# Nanobody replacements against the ribonuclease P protein component

A tyrosine on a β-strand, with nonpolar strand residues and lysine-rich helices nearby, marks this site on the ribonuclease P protein component of Mycoplasmopsis synoviae.

Target sequence: MKKQYRLRKNWEFDLVLKNKKFIANKYVIVYYKKASAFKVGITVPKKFANSVGRNYHKRQMKAIVHKMNLYNYPYEMVIIIRKNFINCNFLTKVIEIEKIFTQFKQQNEKIK

Starting nanobody: QVQLVESGGGLVQPGGSLRLSCAASGRLLYTDELNWVRQPPGKGLEWVSGIIISGNFTTYADSVEGRFTIIRDNDKKMVYLQMTSLKTEDTAVYYCARTSIFDDDYKYEGQGTQVTVSS

This is the structural model for those sequences.
Amino acid sequence: MKKQYRLRKNWEFDLVLKNKKFIANKYVIVYYKKASAFKVGITVPKKFANSVGRNYHKRQMKAIVHKMNLYNYPYEMVIIIRKNFINCNFLTKVIEIEKIFTQFKQQNEKIK
Amino acid sequence: QVQLVESGGGLVQPGGSLRLSCAASGRLLYTDELNWVRQPPGKGLEWVSGIIISGNFTTYADSVEGRFTIIRDNDKKMVYLQMTSLKTEDTAVYYCARTSIFDDDYKYEGQGTQVTVSS
Repeated sequence: MKKQYRLRKNWEFDLVLKNKKFIANKYVIVYYKKASAFKVGITVPKKFANSVGRNYHKRQMKAIVHKMNLYNYPYEMVIIIRKNFINCNFLTKVIEIEKIFTQFKQQNEKIK
Repeated sequence: QVQLVESGGGLVQPGGSLRLSCAASGRLLYTDELNWVRQPPGKGLEWVSGIIISGNFTTYADSVEGRFTIIRDNDKKMVYLQMTSLKTEDTAVYYCARTSIFDDDYKYEGQGTQVTVSS
């Protein structure tokens, strides 16, 4: 994922979280803030995986974000991985993450 | 700087209940997570439960899910662990610990509180 699409500084993450807008399921929590350009930060809690496992699950989420081609969305997002994401296979990850982002689009884009 | 003080441990029979308290002093950030971890006799630290300050999202280890509830009281700057259906395997020193959701190291651990589940 290109550097221009990554949240990098702690204050960037904090600004998204302080906006207090989110959508969630048992696999992820997605905090978001409307912005002029797309950026995303992905975190995998240490309590669910060691360093190798955290990198593995983070890479899987990056692949899913890339597949959904979100780079033109005017949002900054923080994706927090939940335990059920760690405990399922990649196909389930893709299905459930695509589902919650479809829900996000429906909620934040006008229908009609 | 955040300081964490645990209390509420004690001796209880199997099947019993107990509520642990964690008093937090100082400023918690939206990126913070408060956790309960435990150390059973002769074993290493085992994560039990956590709550993310932003949004109050809770998570539990499989071994305690359905029996333990983590509760946050923002007004009192308290986090509780309500334990029910206690088992002898729950015997441990319980610690309250803070992490950042972006920095996985536990930063502040108190002295712990002993929970003993025994007939």

All structures and binding outcomes here came from prediction, not measurement. Residues are numbered sequentially along each chain, without an antibody scheme. Each replacement was made in the working design, the best binder up to that point.

## Trial 1: S54L

S54L was predicted to make the binder much more potent at binding than the starting design. Serine had touched target Y31 and formed both side-chain and backbone hydrogen bonds with it. Leucine gave up the side-chain bond but also reached target L17 and K20, probably burying more nonpolar surface. Binder T59 gained contact with target K83, and S54L was carried forward.

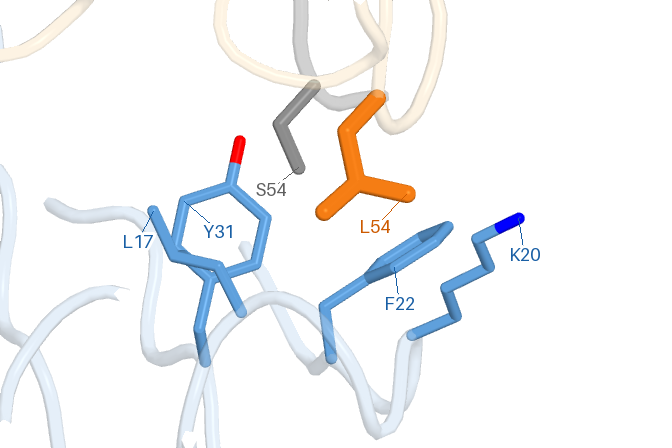
S54L beside target L17, K20, F22 and Y31, with the old side chain gray, the new one orange and target residues blue. These views use one predicted model apiece and draw its polar contacts as dashes; the discussion ignores those that don't recur across predictions.

## Trial 2: L54I

In predicted binding, L54I was a step backward from the working design. Isoleucine held on to target L17 and Y31 but lost K20, suggesting that branching nearer the backbone fitted this surface less well. Leucine stayed.

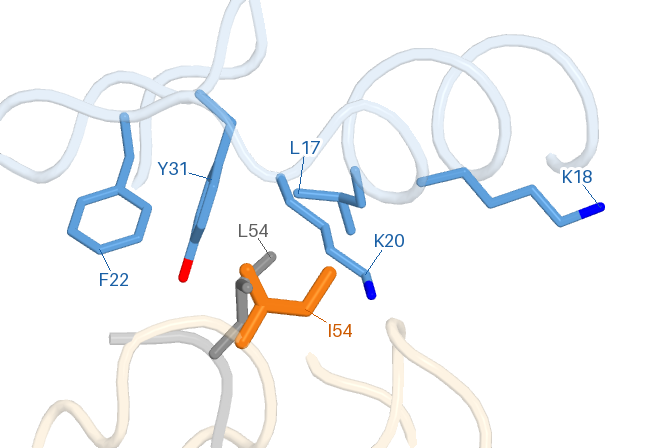
L54I with target L17, K18, K20, F22 and Y31.

## Trial 3: T59V

T59V greatly destabilized the modelled complex. Threonine had rested against target F48 and K83, whereas valine met only F48. The two side chains are similar in shape, so the missing hydroxyl may have mattered. Threonine was retained.

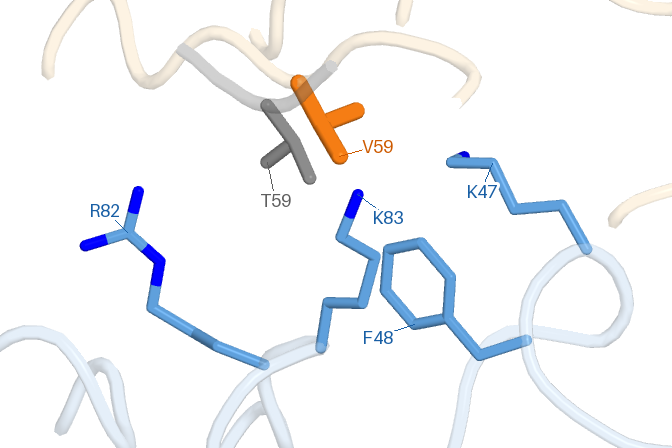
T59V near target K47, F48, R82 and K83.

## Trial 4: I101W

Introducing I101W brought a steep decline in predicted binding. Isoleucine had lain against Y31 and I80 on the target's strands, and the variant could not be placed reliably. The indole was perhaps too bulky for that space, and the replacement was dropped.

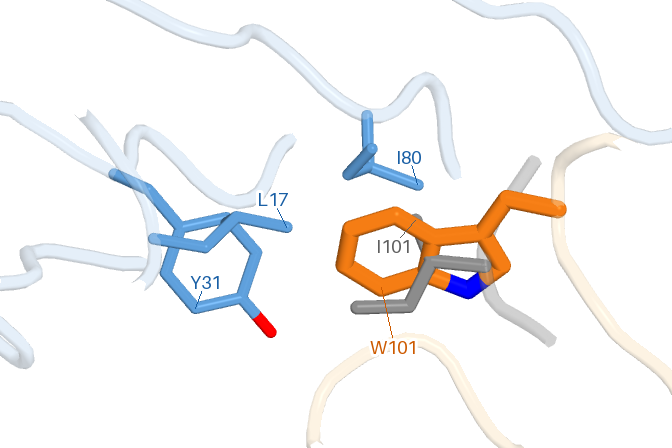
I101W laid onto the earlier design's pose, with target L17, Y31 and I80.

## Trial 5: T58N

For the T58N variant, expected affinity fell sharply. Threonine had made a backbone hydrogen bond to target loop residue R82, while asparagine yielded no dependable binding arrangement. Either residue could in principle make that bond, so the contact alone did not explain the loss. T58 remained.

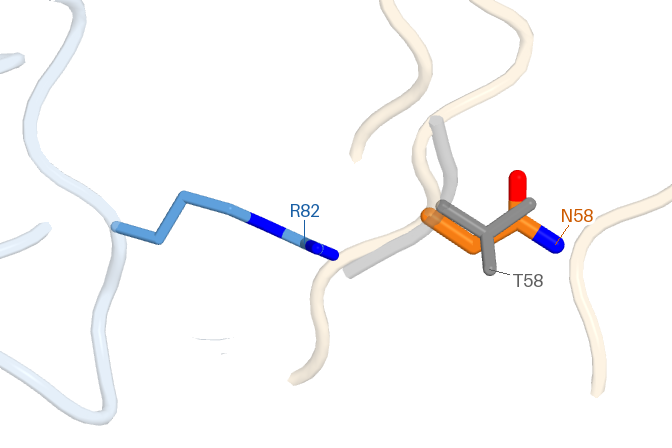
T58N beside target R82.

## Trial 6: N35E

Computed affinity following N35E turned out far lower. Asparagine had only grazed target K47, and with glutamate the binder's placement became uncertain. Despite the nearby lysine, a charge may have been poorly tolerated at this framework position, which is often partly buried. N35 was kept.

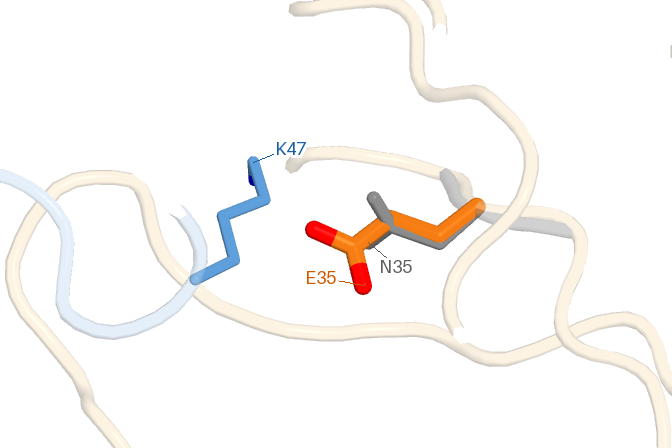
N35E superimposed on the earlier design's pose, near target K47.

## Trial 7: Y30S

Y30S was predicted to render the binder less potent at binding. Tyrosine, in the first binding loop, had hydrogen-bonded to target D14 and covered L17, K18 and K20. Serine just brushed L17, apparently too short to span this helix and the adjoining loop. Tyrosine stayed.

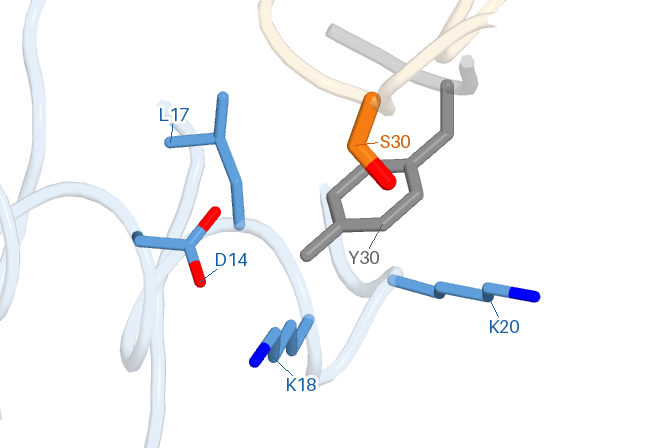
Y30S with target D14, L17, K18 and K20.

## Trial 8: F57P

In modelled binding, F57P was a long step backward. Phenylalanine had lain across target strand residues F22, A24, I29 and Y31, and no credible complex emerged with proline. Removing the aromatic ring and constraining the backbone could both have contributed. The replacement was discarded.

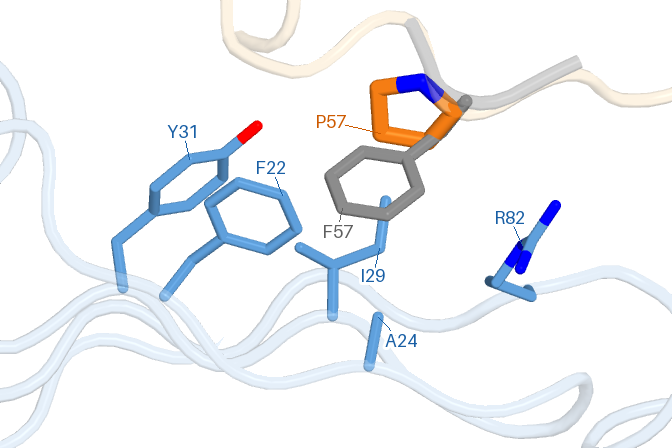
F57P facing target F22, A24, I29, Y31 and R82.

## Trial 9: F102H

F102H stabilized the predicted complex. Phenylalanine, in the third binding loop, had contacted target F13, L17 and V78. Histidine kept F13, met N10 and hydrogen-bonded to D14, so a polar ring seemed to suit this partly polar helix face. Although binder F57 lost touch with target Y31, F102H joined S54L in the working design.

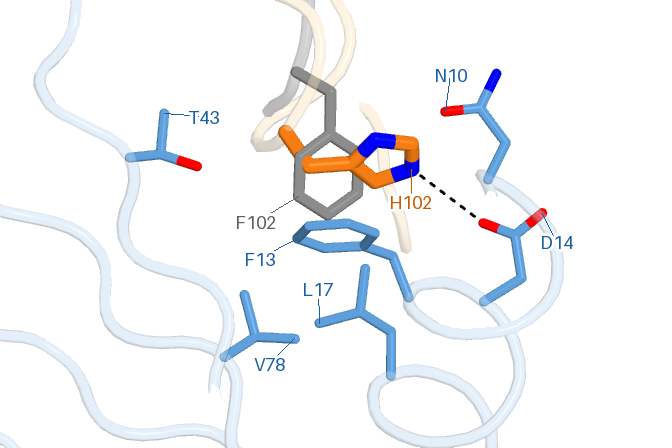
F102H among target N10, F13, D14, L17, T43 and V78.

## Trial 10: N56G

Introducing N56G gave a decline in computed binding. Neither residue made a consistent target contact, and small shifts elsewhere did not explain the result. Glycine may have loosened the loop carrying binder L54 and F57. Asparagine was retained.

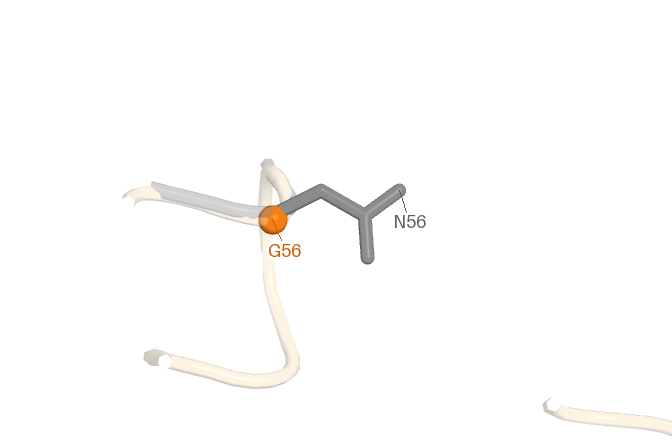
N56G, with no target residue close enough to be drawn.

## Trial 11: F57P

With F57P made in the design now carrying H102, predicted affinity fell steeply. Phenylalanine had been covering target F22, A24 and I29, and the proline variant again had no reliable placement. The ring or its backbone shape appeared important in both backgrounds, and F57 stayed.

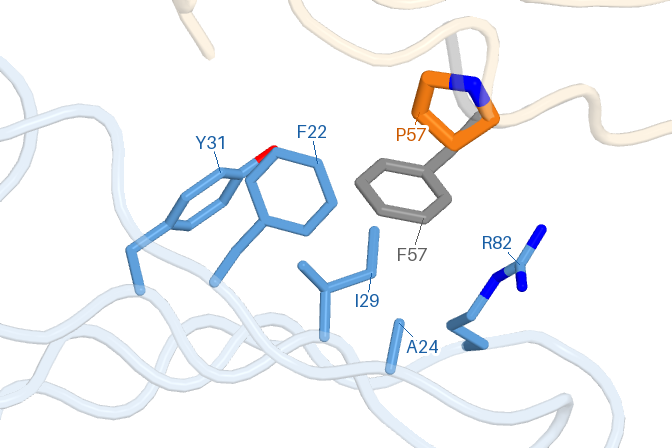
F57P laid onto the earlier design's pose, with target F22, A24, I29, Y31 and R82.

## Trial 12: T31S

Expected affinity following T31S turned out about the same. Binder T31 had leaned on target L17, which serine scarcely reached, so the methyl group probably contributed little. The working design kept threonine.

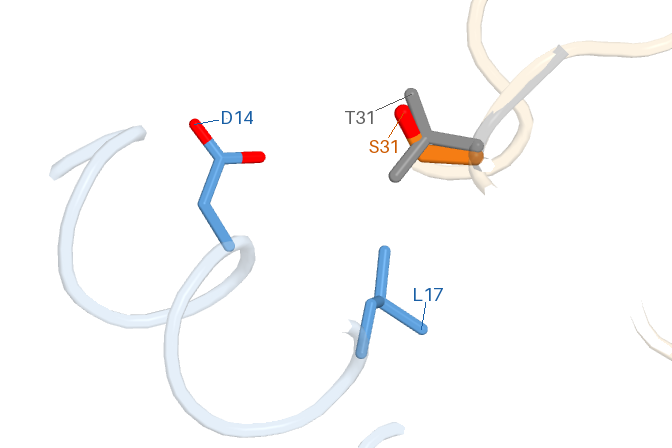
T31S near target D14 and L17.

## Trial 13: L54A

L54A was predicted to leave the binder less potent at binding. Alanine preserved the packing and backbone hydrogen bond with target Y31 but fell short of K20, which likely accounted for the loss. Leucine was kept.

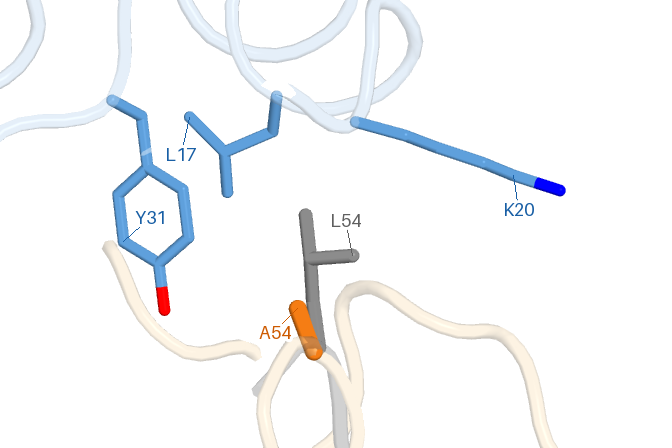
L54A beside target L17, K20 and Y31.

## Trial 14: I52Y

In computed binding, I52Y was a step back. Isoleucine had only skimmed target I29 and Y31, whereas tyrosine pressed against I29 and I80. Other contacts were both gained and lost, with binder Y30, I101 and D104 parting from target K20, Y31 and P45, respectively. The larger ring may have shifted the interface, and it was not adopted.

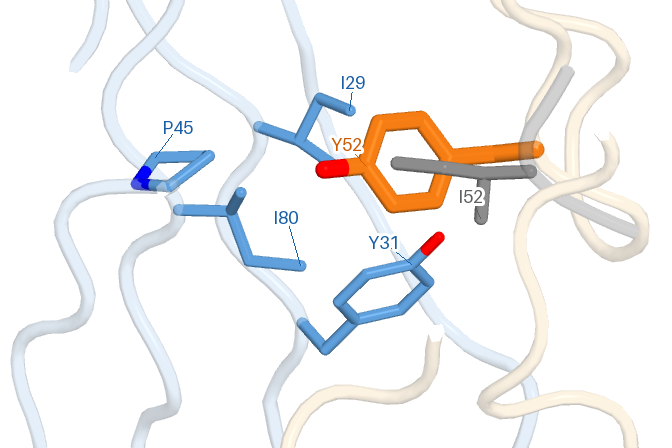
I52Y with target I29, Y31, P45 and I80.

## Trial 15: Y106E

Y106E left the stability of the modelled complex essentially unchanged. Tyrosine had made only glancing contact with target K47, and glutamate found no lasting partner. An acid merely close to a lysine seemed to offer little, and Y106 remained.

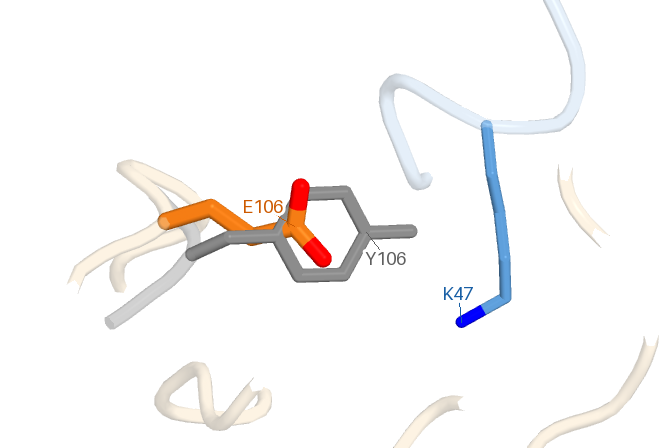
Y106E near target K47.

## Trial 16: T59V

Introducing T59V alongside H102 produced a large decline in predicted binding. This time threonine touched only target F48, while valine touched both F48 and K83. Loss of K83 contact therefore could not explain both valine results, leaving the hydroxyl as a plausible but unproven cause. Threonine stayed.

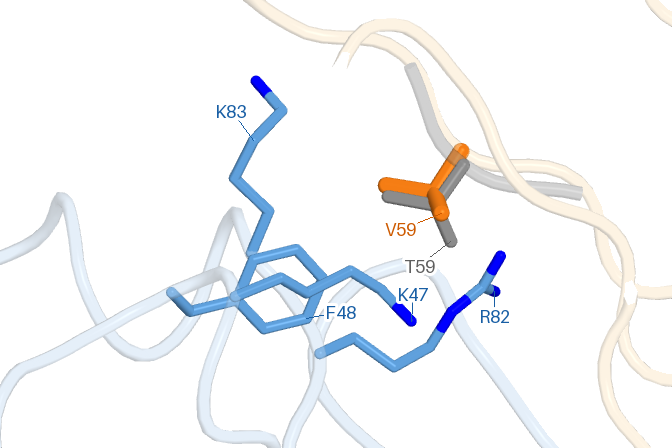
T59V with target K47, F48, R82 and K83.

## Trial 17: L54G

For the L54G variant, expected affinity fell. The backbone hydrogen bond to target Y31 survived, but packing against K20 and Y31 disappeared. Leucine, the only residue tried here that reached K20, was retained.

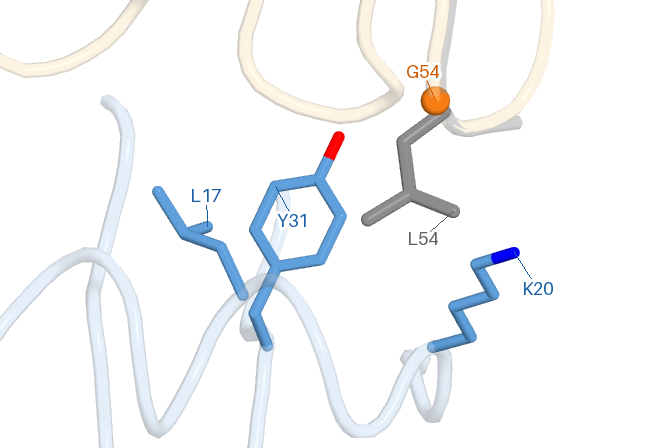
L54G beside target L17, K20 and Y31.

## The design with S54L and F102H

The best design overall carried S54L and F102H. It was predicted to bind far better than the start, with a confidently modelled interface.

Final sequence: QVQLVESGGGLVQPGGSLRLSCAASGRLLYTDELNWVRQPPGKGLEWVSGIIILGNFTTYADSVEGRFTIIRDNDKKMVYLQMTSLKTEDTAVYYCARTSIHDDDYKYEGQGTQVTVSS

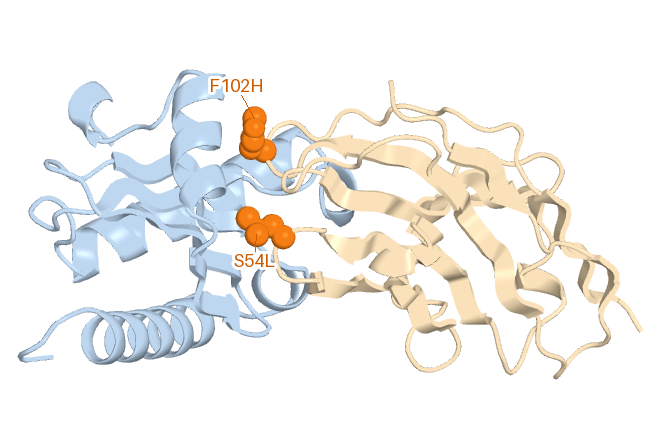
The whole final complex, with the target pale blue, the binder pale orange and side chains that differ from the start as orange spheres.

## What this target wants from a binder

The predictions favored substantial, well-fitted side chains over the target's strands and neighboring helix. On the binder, that meant leucine at 54 bridging target K20 and Y31, phenylalanine at 57 over F22, A24 and I29, tyrosine at 30 across L17, K18 and K20, and isoleucine at 101 against L17 and Y31. At 102 they preferred histidine, which combined contact with target F13 and a hydrogen bond to D14.

Around these, binder E33 formed a salt bridge with target K47, D105 with K46, and D62 and E65 with K83, while binder W47 lay against target K47 and F48. These positions were never varied, so their contributions remained untested.

The predictions disfavored shrinking binder positions 30 or 54, isoleucine at 54, large aromatics at 52 or 101, glycine at 56 and proline at 57. They also argued strongly against N35E, T58N and T59V, showing that positions with modest target contact could still be costly to change.